Scientist: A binder at this site has to cover greasy side chains, pair with exposed backbone and accommodate charged groups nearby. The target is a YgjP-like metallopeptidase domain-containing protein from Hyphomicrobiales.

Target sequence: MALKLFKNFGIKKPSKNAMYSWQRHLEIDGERIPVKVTENPRSTRLTLRLVPGGKSLKVTMPPHVDGKQLDDFLERNKNWVAAKRARLPKAVQAGEGATIPFLGVDHRIIHLDRLRGIVEIKEVAGEQCILVPGEPEHIPRKVETFMKKQARLQLNDAVSRYSKVLGVSAKSIRITDTTSRWGSCSTTRTLSFSWRIIMAPPEVLDYLAAHEVAHLREMNHSDRFWNHVRDICPDMELQKSWLRTNGARLHAVELG

Starting minibinder: MKYYIEVPVAINEDGQETVMLLLRDSKTHELLEELEFYLSLDEVIEFVEENIDQSKVKVKYEGN

Folding the sequences together gives this model.
Amino acid sequence: MALKLFKNFGIKKPSKNAMYSWQRHLEIDGERIPVKVTENPRSTRLTLRLVPGGKSLKVTMPPHVDGKQLDDFLERNKNWVAAKRARLPKAVQAGEGATIPFLGVDHRIIHLDRLRGIVEIKEVAGEQCILVPGEPEHIPRKVETFMKKQARLQLNDAVSRYSKVLGVSAKSIRITDTTSRWGSCSTTRTLSFSWRIIMAPPEVLDYLAAHEVAHLREMNHSDRFWNHVRDICPDMELQKSWLRTNGARLHAVELG
Amino acid sequence: MKYYIEVPVAINEDGQETVMLLLRDSKTHELLEELEFYLSLDEVIEFVEENIDQSKVKVKYEGN
């Protein structure tokens, strides 16, 4: 049962036809699979989909559906989920020979036969490559470390630029591993970003930074907020669309 | 208090703008439960003030 602790603090079901989501799990073949449940007042029936990569599920439910009905729905669909997951290609692992996106361009991972050195980007025979030294078994972890470092550099630069234009400053910037959100701005002025945004085109990363910096001026998604974003990032609608359409596949990349 | 709630505005994995309630352990800062609202921050703050017993949990607000 989701929301166990929230209920102890007096929370009941949100009222007034609010759309909201919570987390639970479904056990399949000994594995606990995350399920994001969205109560949507405009929905007329329960629906279920498998998230790209097959590591989680999403359910949309109408407001009149109770916990037992949700449980029964998930149980009825267990075999479908198991079958669908079995047909999926294996998750992309960031090992030798794999291809992963970096700044919106596919890069091939190539192991360098030397124990010392740094991860570097190089074009080899017309192909963009990530060159990784050291032991082959450490490649996924080294690629992840490299990508997190690059995400921090690019996001720090973008946040700095937009902060100067808007005359604001963040209290801190965090690079995180969350898969449930691309970015956030806390009410204490901490900006947080998923490192996986480094796989998206630079313009999308730039938009995400602009969006979160604009929250330092206006926390609500009001017209004033969107005017701030549009002023500093005029192509924002293209980048929003890219994230909506393409974002989920970036979480399918497995790193170590 | 044993728990606290953060209220960030977010862009979720589907590219949608949301407001979160993140329930964390005060000692470890581990995320224990979360709610994601497709509402404005002002609407979520109103929900919190109307529905959460703040004598039992600290809700962190420091926006502006």

Colleague: All the structures and binding effects here come from computation, not measurement. Each mutant is compared with the parent sequence, the best design up to that point.

Scientist: Does L35D/K56A help or hurt binding?

Colleague: It is predicted to hurt badly. In the parent, binder L35 on strand 3 rests against target L3 and F6, and binder loop residue K56 touches target F9. The mutant has no reliable pose. Burying aspartate among greasy residues could explain that, but the two changes come together.

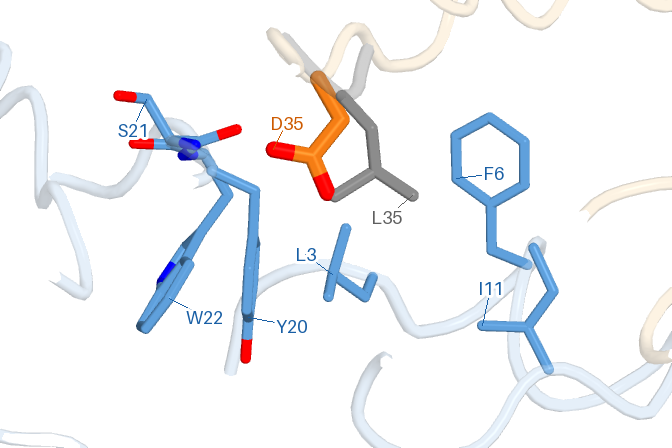
L35D overlaid on the parent's pose near target L3, F6 and Y20, with the old side chain gray, the new one orange and target residues blue. Dashes in these pictures mark polar contacts in a single prediction; the text follows the consensus of the predictions, so the two can differ.

Scientist: How does E36K change affinity?

Colleague: It is expected to lower it sharply. This strand 3 position keeps its backbone hydrogen bond with target S21, but its salt bridge to target K36 becomes a pairing of positive charges. Repulsion probably outweighs the gains, which include new contacts with target S180.

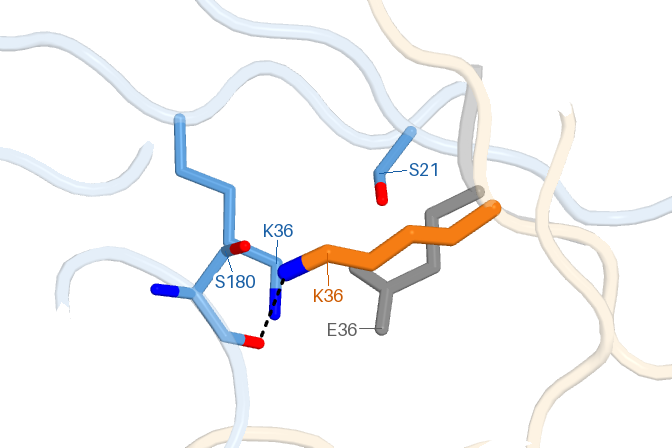
E36K with target S21, K36 and S180.

Scientist: Does L21N bind more tightly or more loosely than the parent sequence?

Colleague: Far more loosely, by prediction. Binder L21 on strand 2 lies against target F6, and polar asparagine is presumably a poor partner for that ring. No dependable pose emerges to show the new contacts.

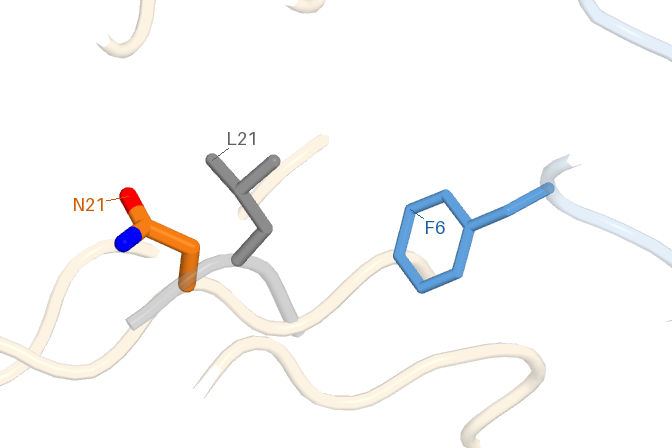
L21N overlaid on the parent's pose beside target F6.

Scientist: Does E34Y improve binding?

Colleague: No, predicted binding is on a par. This strand 3 residue still touches target Q23, but trades a salt bridge with target R181 for packing against target W22. The two may roughly cancel, and the parent keeps glutamate.

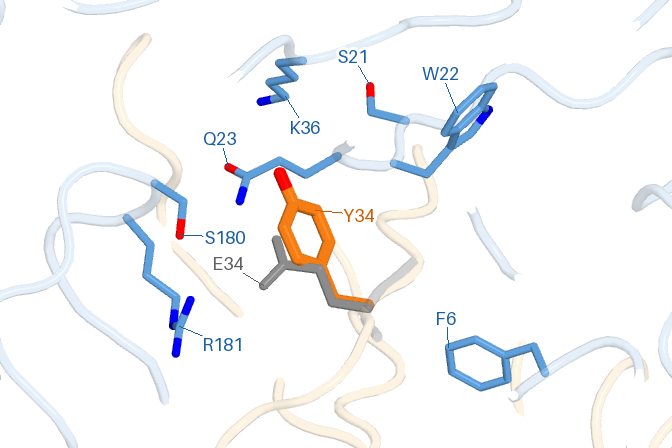
E34Y with target W22, Q23 and R181.

Scientist: Does N12D/E17L hurt or help?

Colleague: It hurts greatly in the model, leaving no trustworthy pose. Binder N12 on strand 1 only grazes target K36 and S180 to W182. Binder E17 on strand 2 contacts target H211, H221 and W226 and forms a salt bridge with target K240. Leucine cannot keep that bridge, though the added aspartate may also matter.

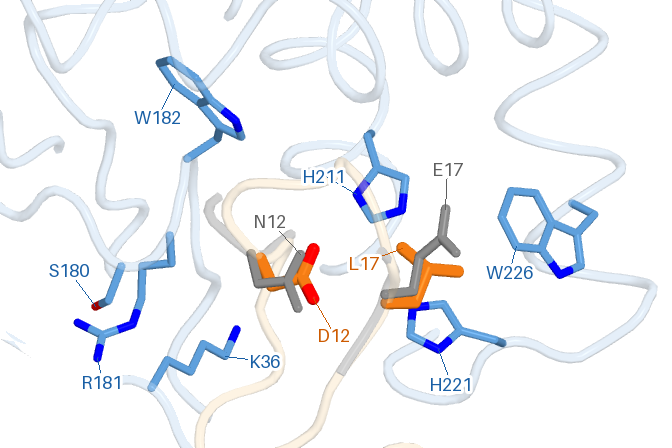
N12D/E17L with target R181, W182, H211, H221 and W226.

Scientist: What does M20F/L39M do to affinity?

Colleague: It raises predicted affinity, so this mutant becomes the parent sequence. On strand 2, binder M20 hardly reaches target R181, whereas phenylalanine sits against both S180 and R181. At binder loop position 39, methionine firms up a glancing contact with target A18. Binder Y38 also gains a hydrogen bond to target K36, while binder E13 loses packing against target K58. Fuller surface coverage may explain the gain, but neither change can take sole credit.

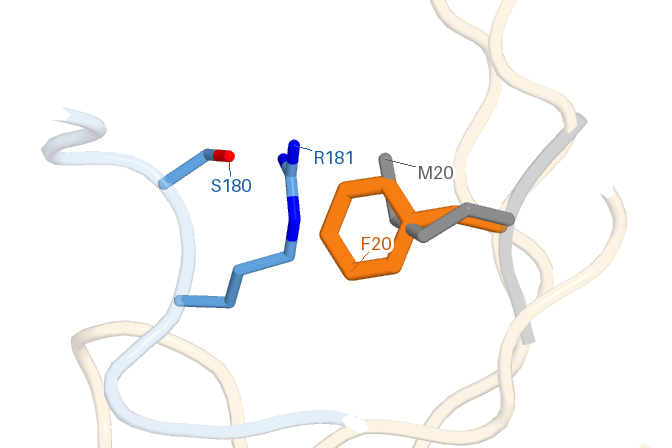
M20F with target S180 and R181.

Scientist: Is K56A alone tighter or looser?

Colleague: Neither; it is predicted to bind about as well, and lysine stays. Alanine still touches target F9, so the long, charged side chain seems dispensable in this loop. That points to L35D as the likelier cause of the earlier loss.

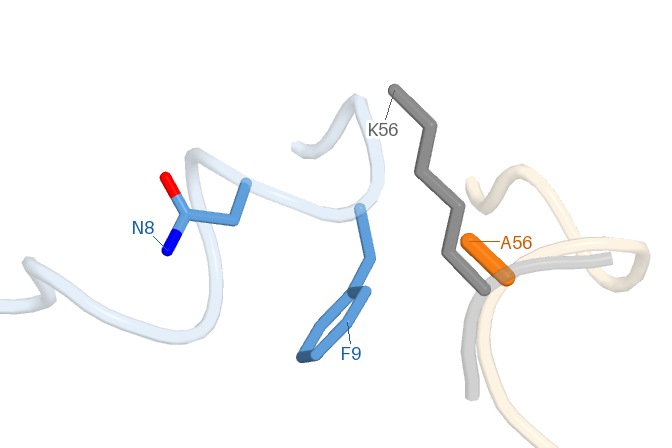
K56A with target N8 and F9.

Scientist: Is binding improved with Y3L/E13K?

Colleague: No, computed binding declines. On strand 1, leucine preserves the tyrosine's contact with target F9. Binder loop position 13 keeps its backbone bond to target S180 and gains contacts with target W182 and H251, but loses salt bridges to target K36 and K58. The charge reversal is the likelier cause, although it isn't isolated.

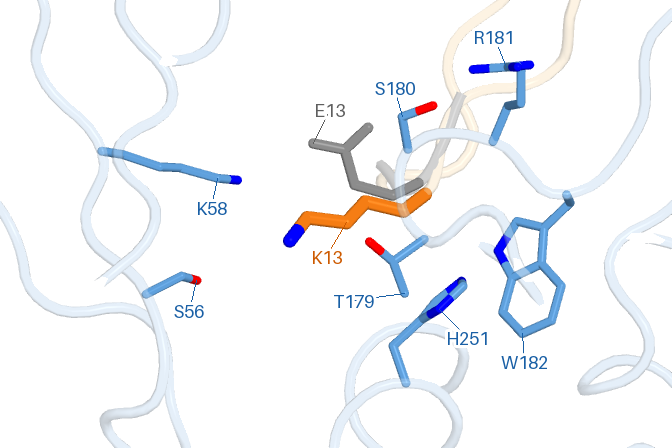
E13K with target K58, S180, W182 and H251.

Scientist: Does V9N/N51F help or hurt?

Colleague: It is predicted to hurt severely. Binder V9 on strand 1 nestles against target C185, H215 and M219. Asparagine keeps the backbone pairing with C185 and hydrogen-bonds to the M219 backbone, but packs only against H215. In the binder's helix, N51F loses a backbone bond to target I11 and makes only faint contact. Either loss could contribute.

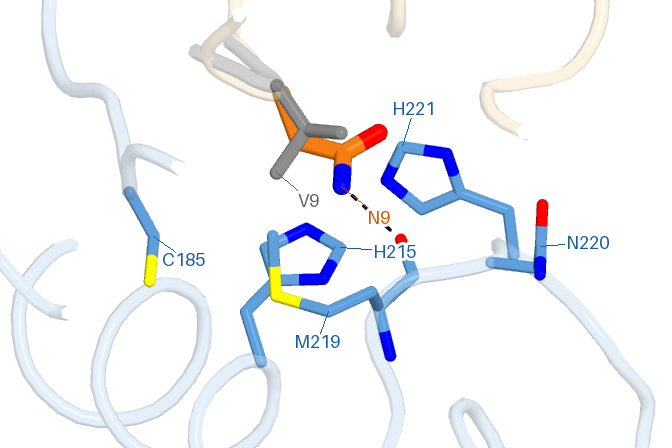
V9N with target C185, H215 and M219.

Scientist: How does F47Y affect affinity?

Colleague: It is expected to leave it about the same, so phenylalanine stays. Either ring at this helix position covers target I11 and P14. Tyrosine adds a hydrogen bond to the backbone of target K12, which perhaps only repays the cost of taking its hydroxyl out of water.

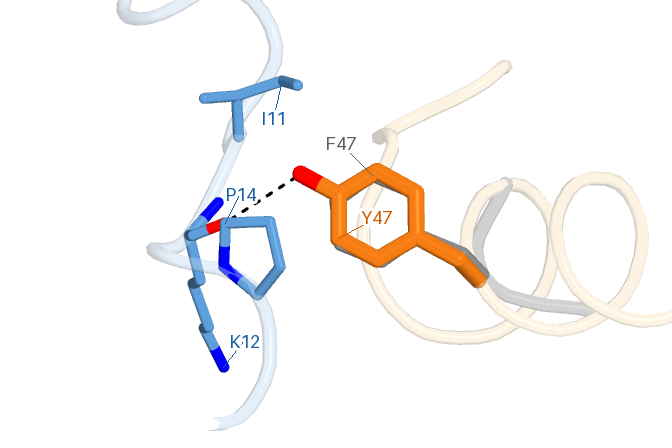
F47Y with target I11, K12 and P14.

Scientist: Does D14H/K56F bind more tightly or more loosely?

Colleague: Far more loosely, by prediction, with no reliable pose. Binder loop residue D14 forms a salt bridge with target K58, which a mostly neutral histidine would give up. Binder position 56 tolerates alanine beside target F9, but bulky phenylalanine may behave differently, so neither change is cleared.

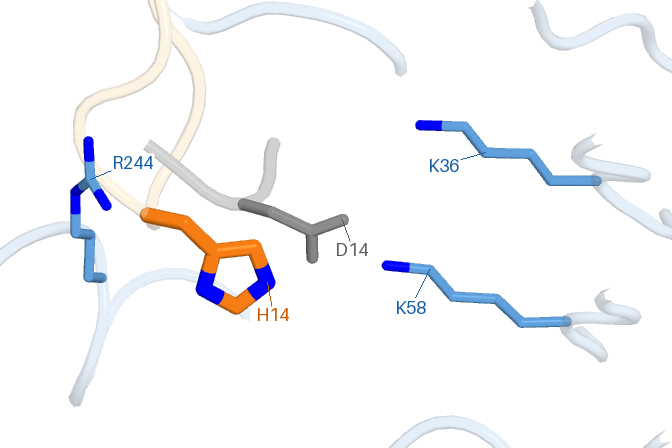
D14H overlaid on the parent's pose near target K36, K58 and R244.

Scientist: Does P8V improve on the parent?

Colleague: Yes, predicted binding improves, and the change joins the parent sequence. On strand 1, proline touches target S186, while valine spans S184, C185 and S186. Binder E6 now meets target S186 too, and binder V7 gains packing and a backbone hydrogen bond with target T187. Valine suits a beta strand much better than proline, so it plausibly lets the pairing extend.

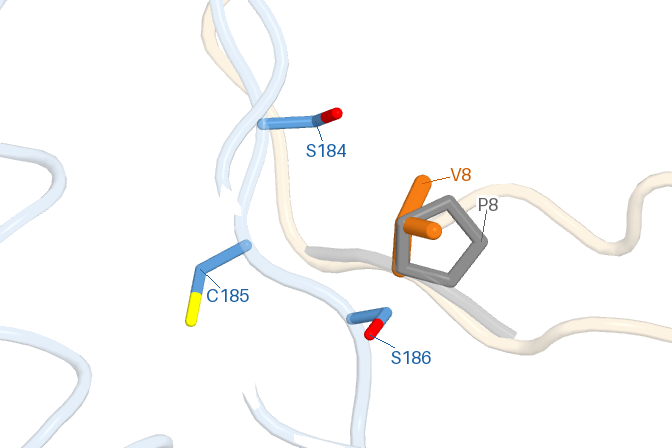
P8V with target S184, C185 and S186.

Scientist: Does G15V hurt or help?

Colleague: Neither, by prediction, so glycine stays. On strand 2, a backbone hydrogen bond to target R244 gives way to packing against target K240, L243 and R244. Binder E62 gains a salt bridge to target R189, but binder I11 loses contact with target Y207, and binder E13 its bond to target W182. The gains and losses seem to balance.

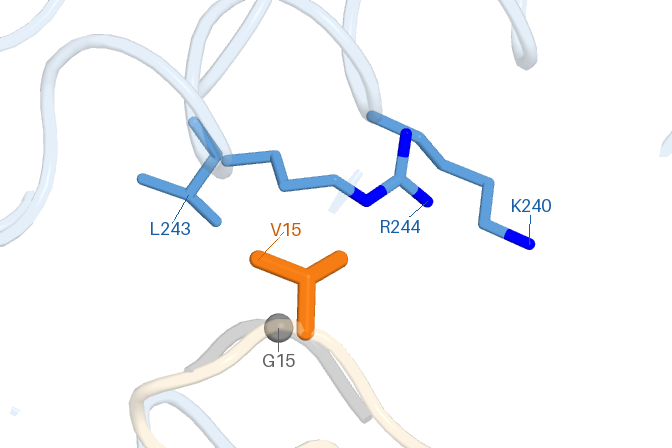
G15V with target K240, L243 and R244.

Scientist: How does V9M/L32I change affinity?

Colleague: Computed affinity is about unchanged, and the parent stands. Methionine on strand 1 keeps the backbone bond to target C185 and the contacts with H215 and M219, exchanging C185 packing for N220 and H221. On strand 3, isoleucine scarcely reaches target L5, which leucine rests against. The changes could each be neutral or could offset one another.

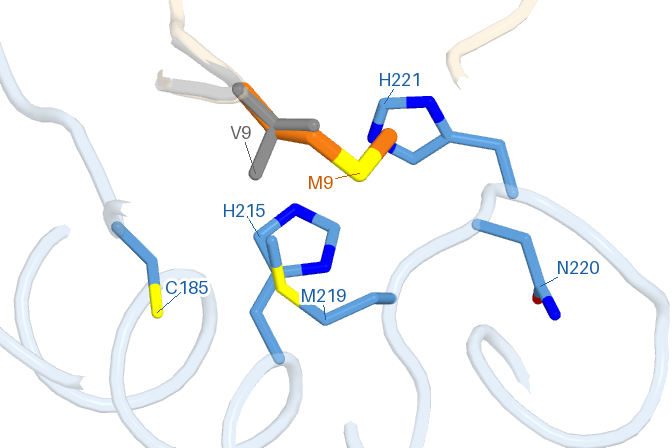
V9M with target C185, H215, M219, N220 and H221.

Scientist: Is R24H tighter or looser than the parent sequence?

Colleague: Neither; modelled binding is similar, and arginine stays. Binder R24 on strand 2 sits near the like charge of target R181, while histidine makes no lasting contact. Binder E62 also gains a salt bridge to target R189. The contacts don't explain why no benefit follows.

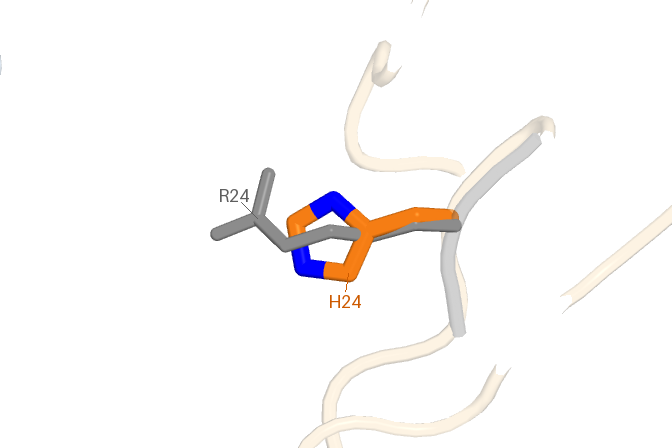
R24H, with no target residue close enough to be drawn.

Scientist: Which design is best overall?

Colleague: The one carrying P8V/M20F/L39M, which has a confidently modelled interface and is predicted to bind far better than the start.

Final sequence: MKYYIEVVVAINEDGQETVFLLLRDSKTHELLEELEFYMSLDEVIEFVEENIDQSKVKVKYEGN

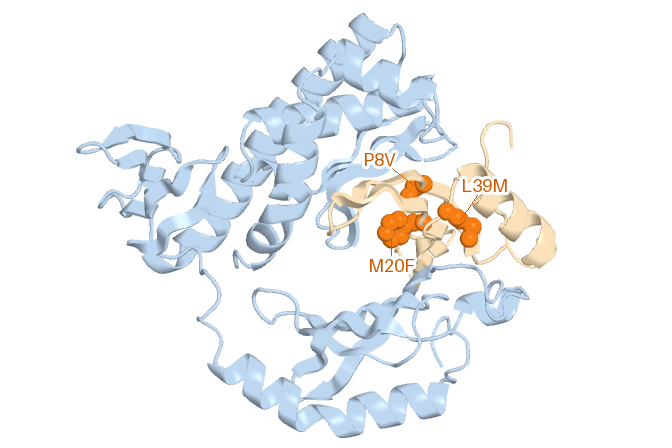
The final complex, with the target pale blue, the binder pale orange and the P8V/M20F/L39M side chains as orange spheres.

Scientist: What does this target want from a binder?

Colleague: The predictions favor a first strand whose V7, V9 and I11 pair with the target backbone between W182 and T187, with valine over proline at position 8 and probably a nonpolar side chain at 9. They favor greasy binder residues at 21 and 35 over target F6, a ring at 47, and F20 together with M39. Binder position 36 is best kept acidic, as probably are 13, 14 and 17, all facing target lysines. The predictions argue against positive charges beside those lysines and polar groups against the ring of target F6, and an extra contact alone does not ensure tighter predicted binding.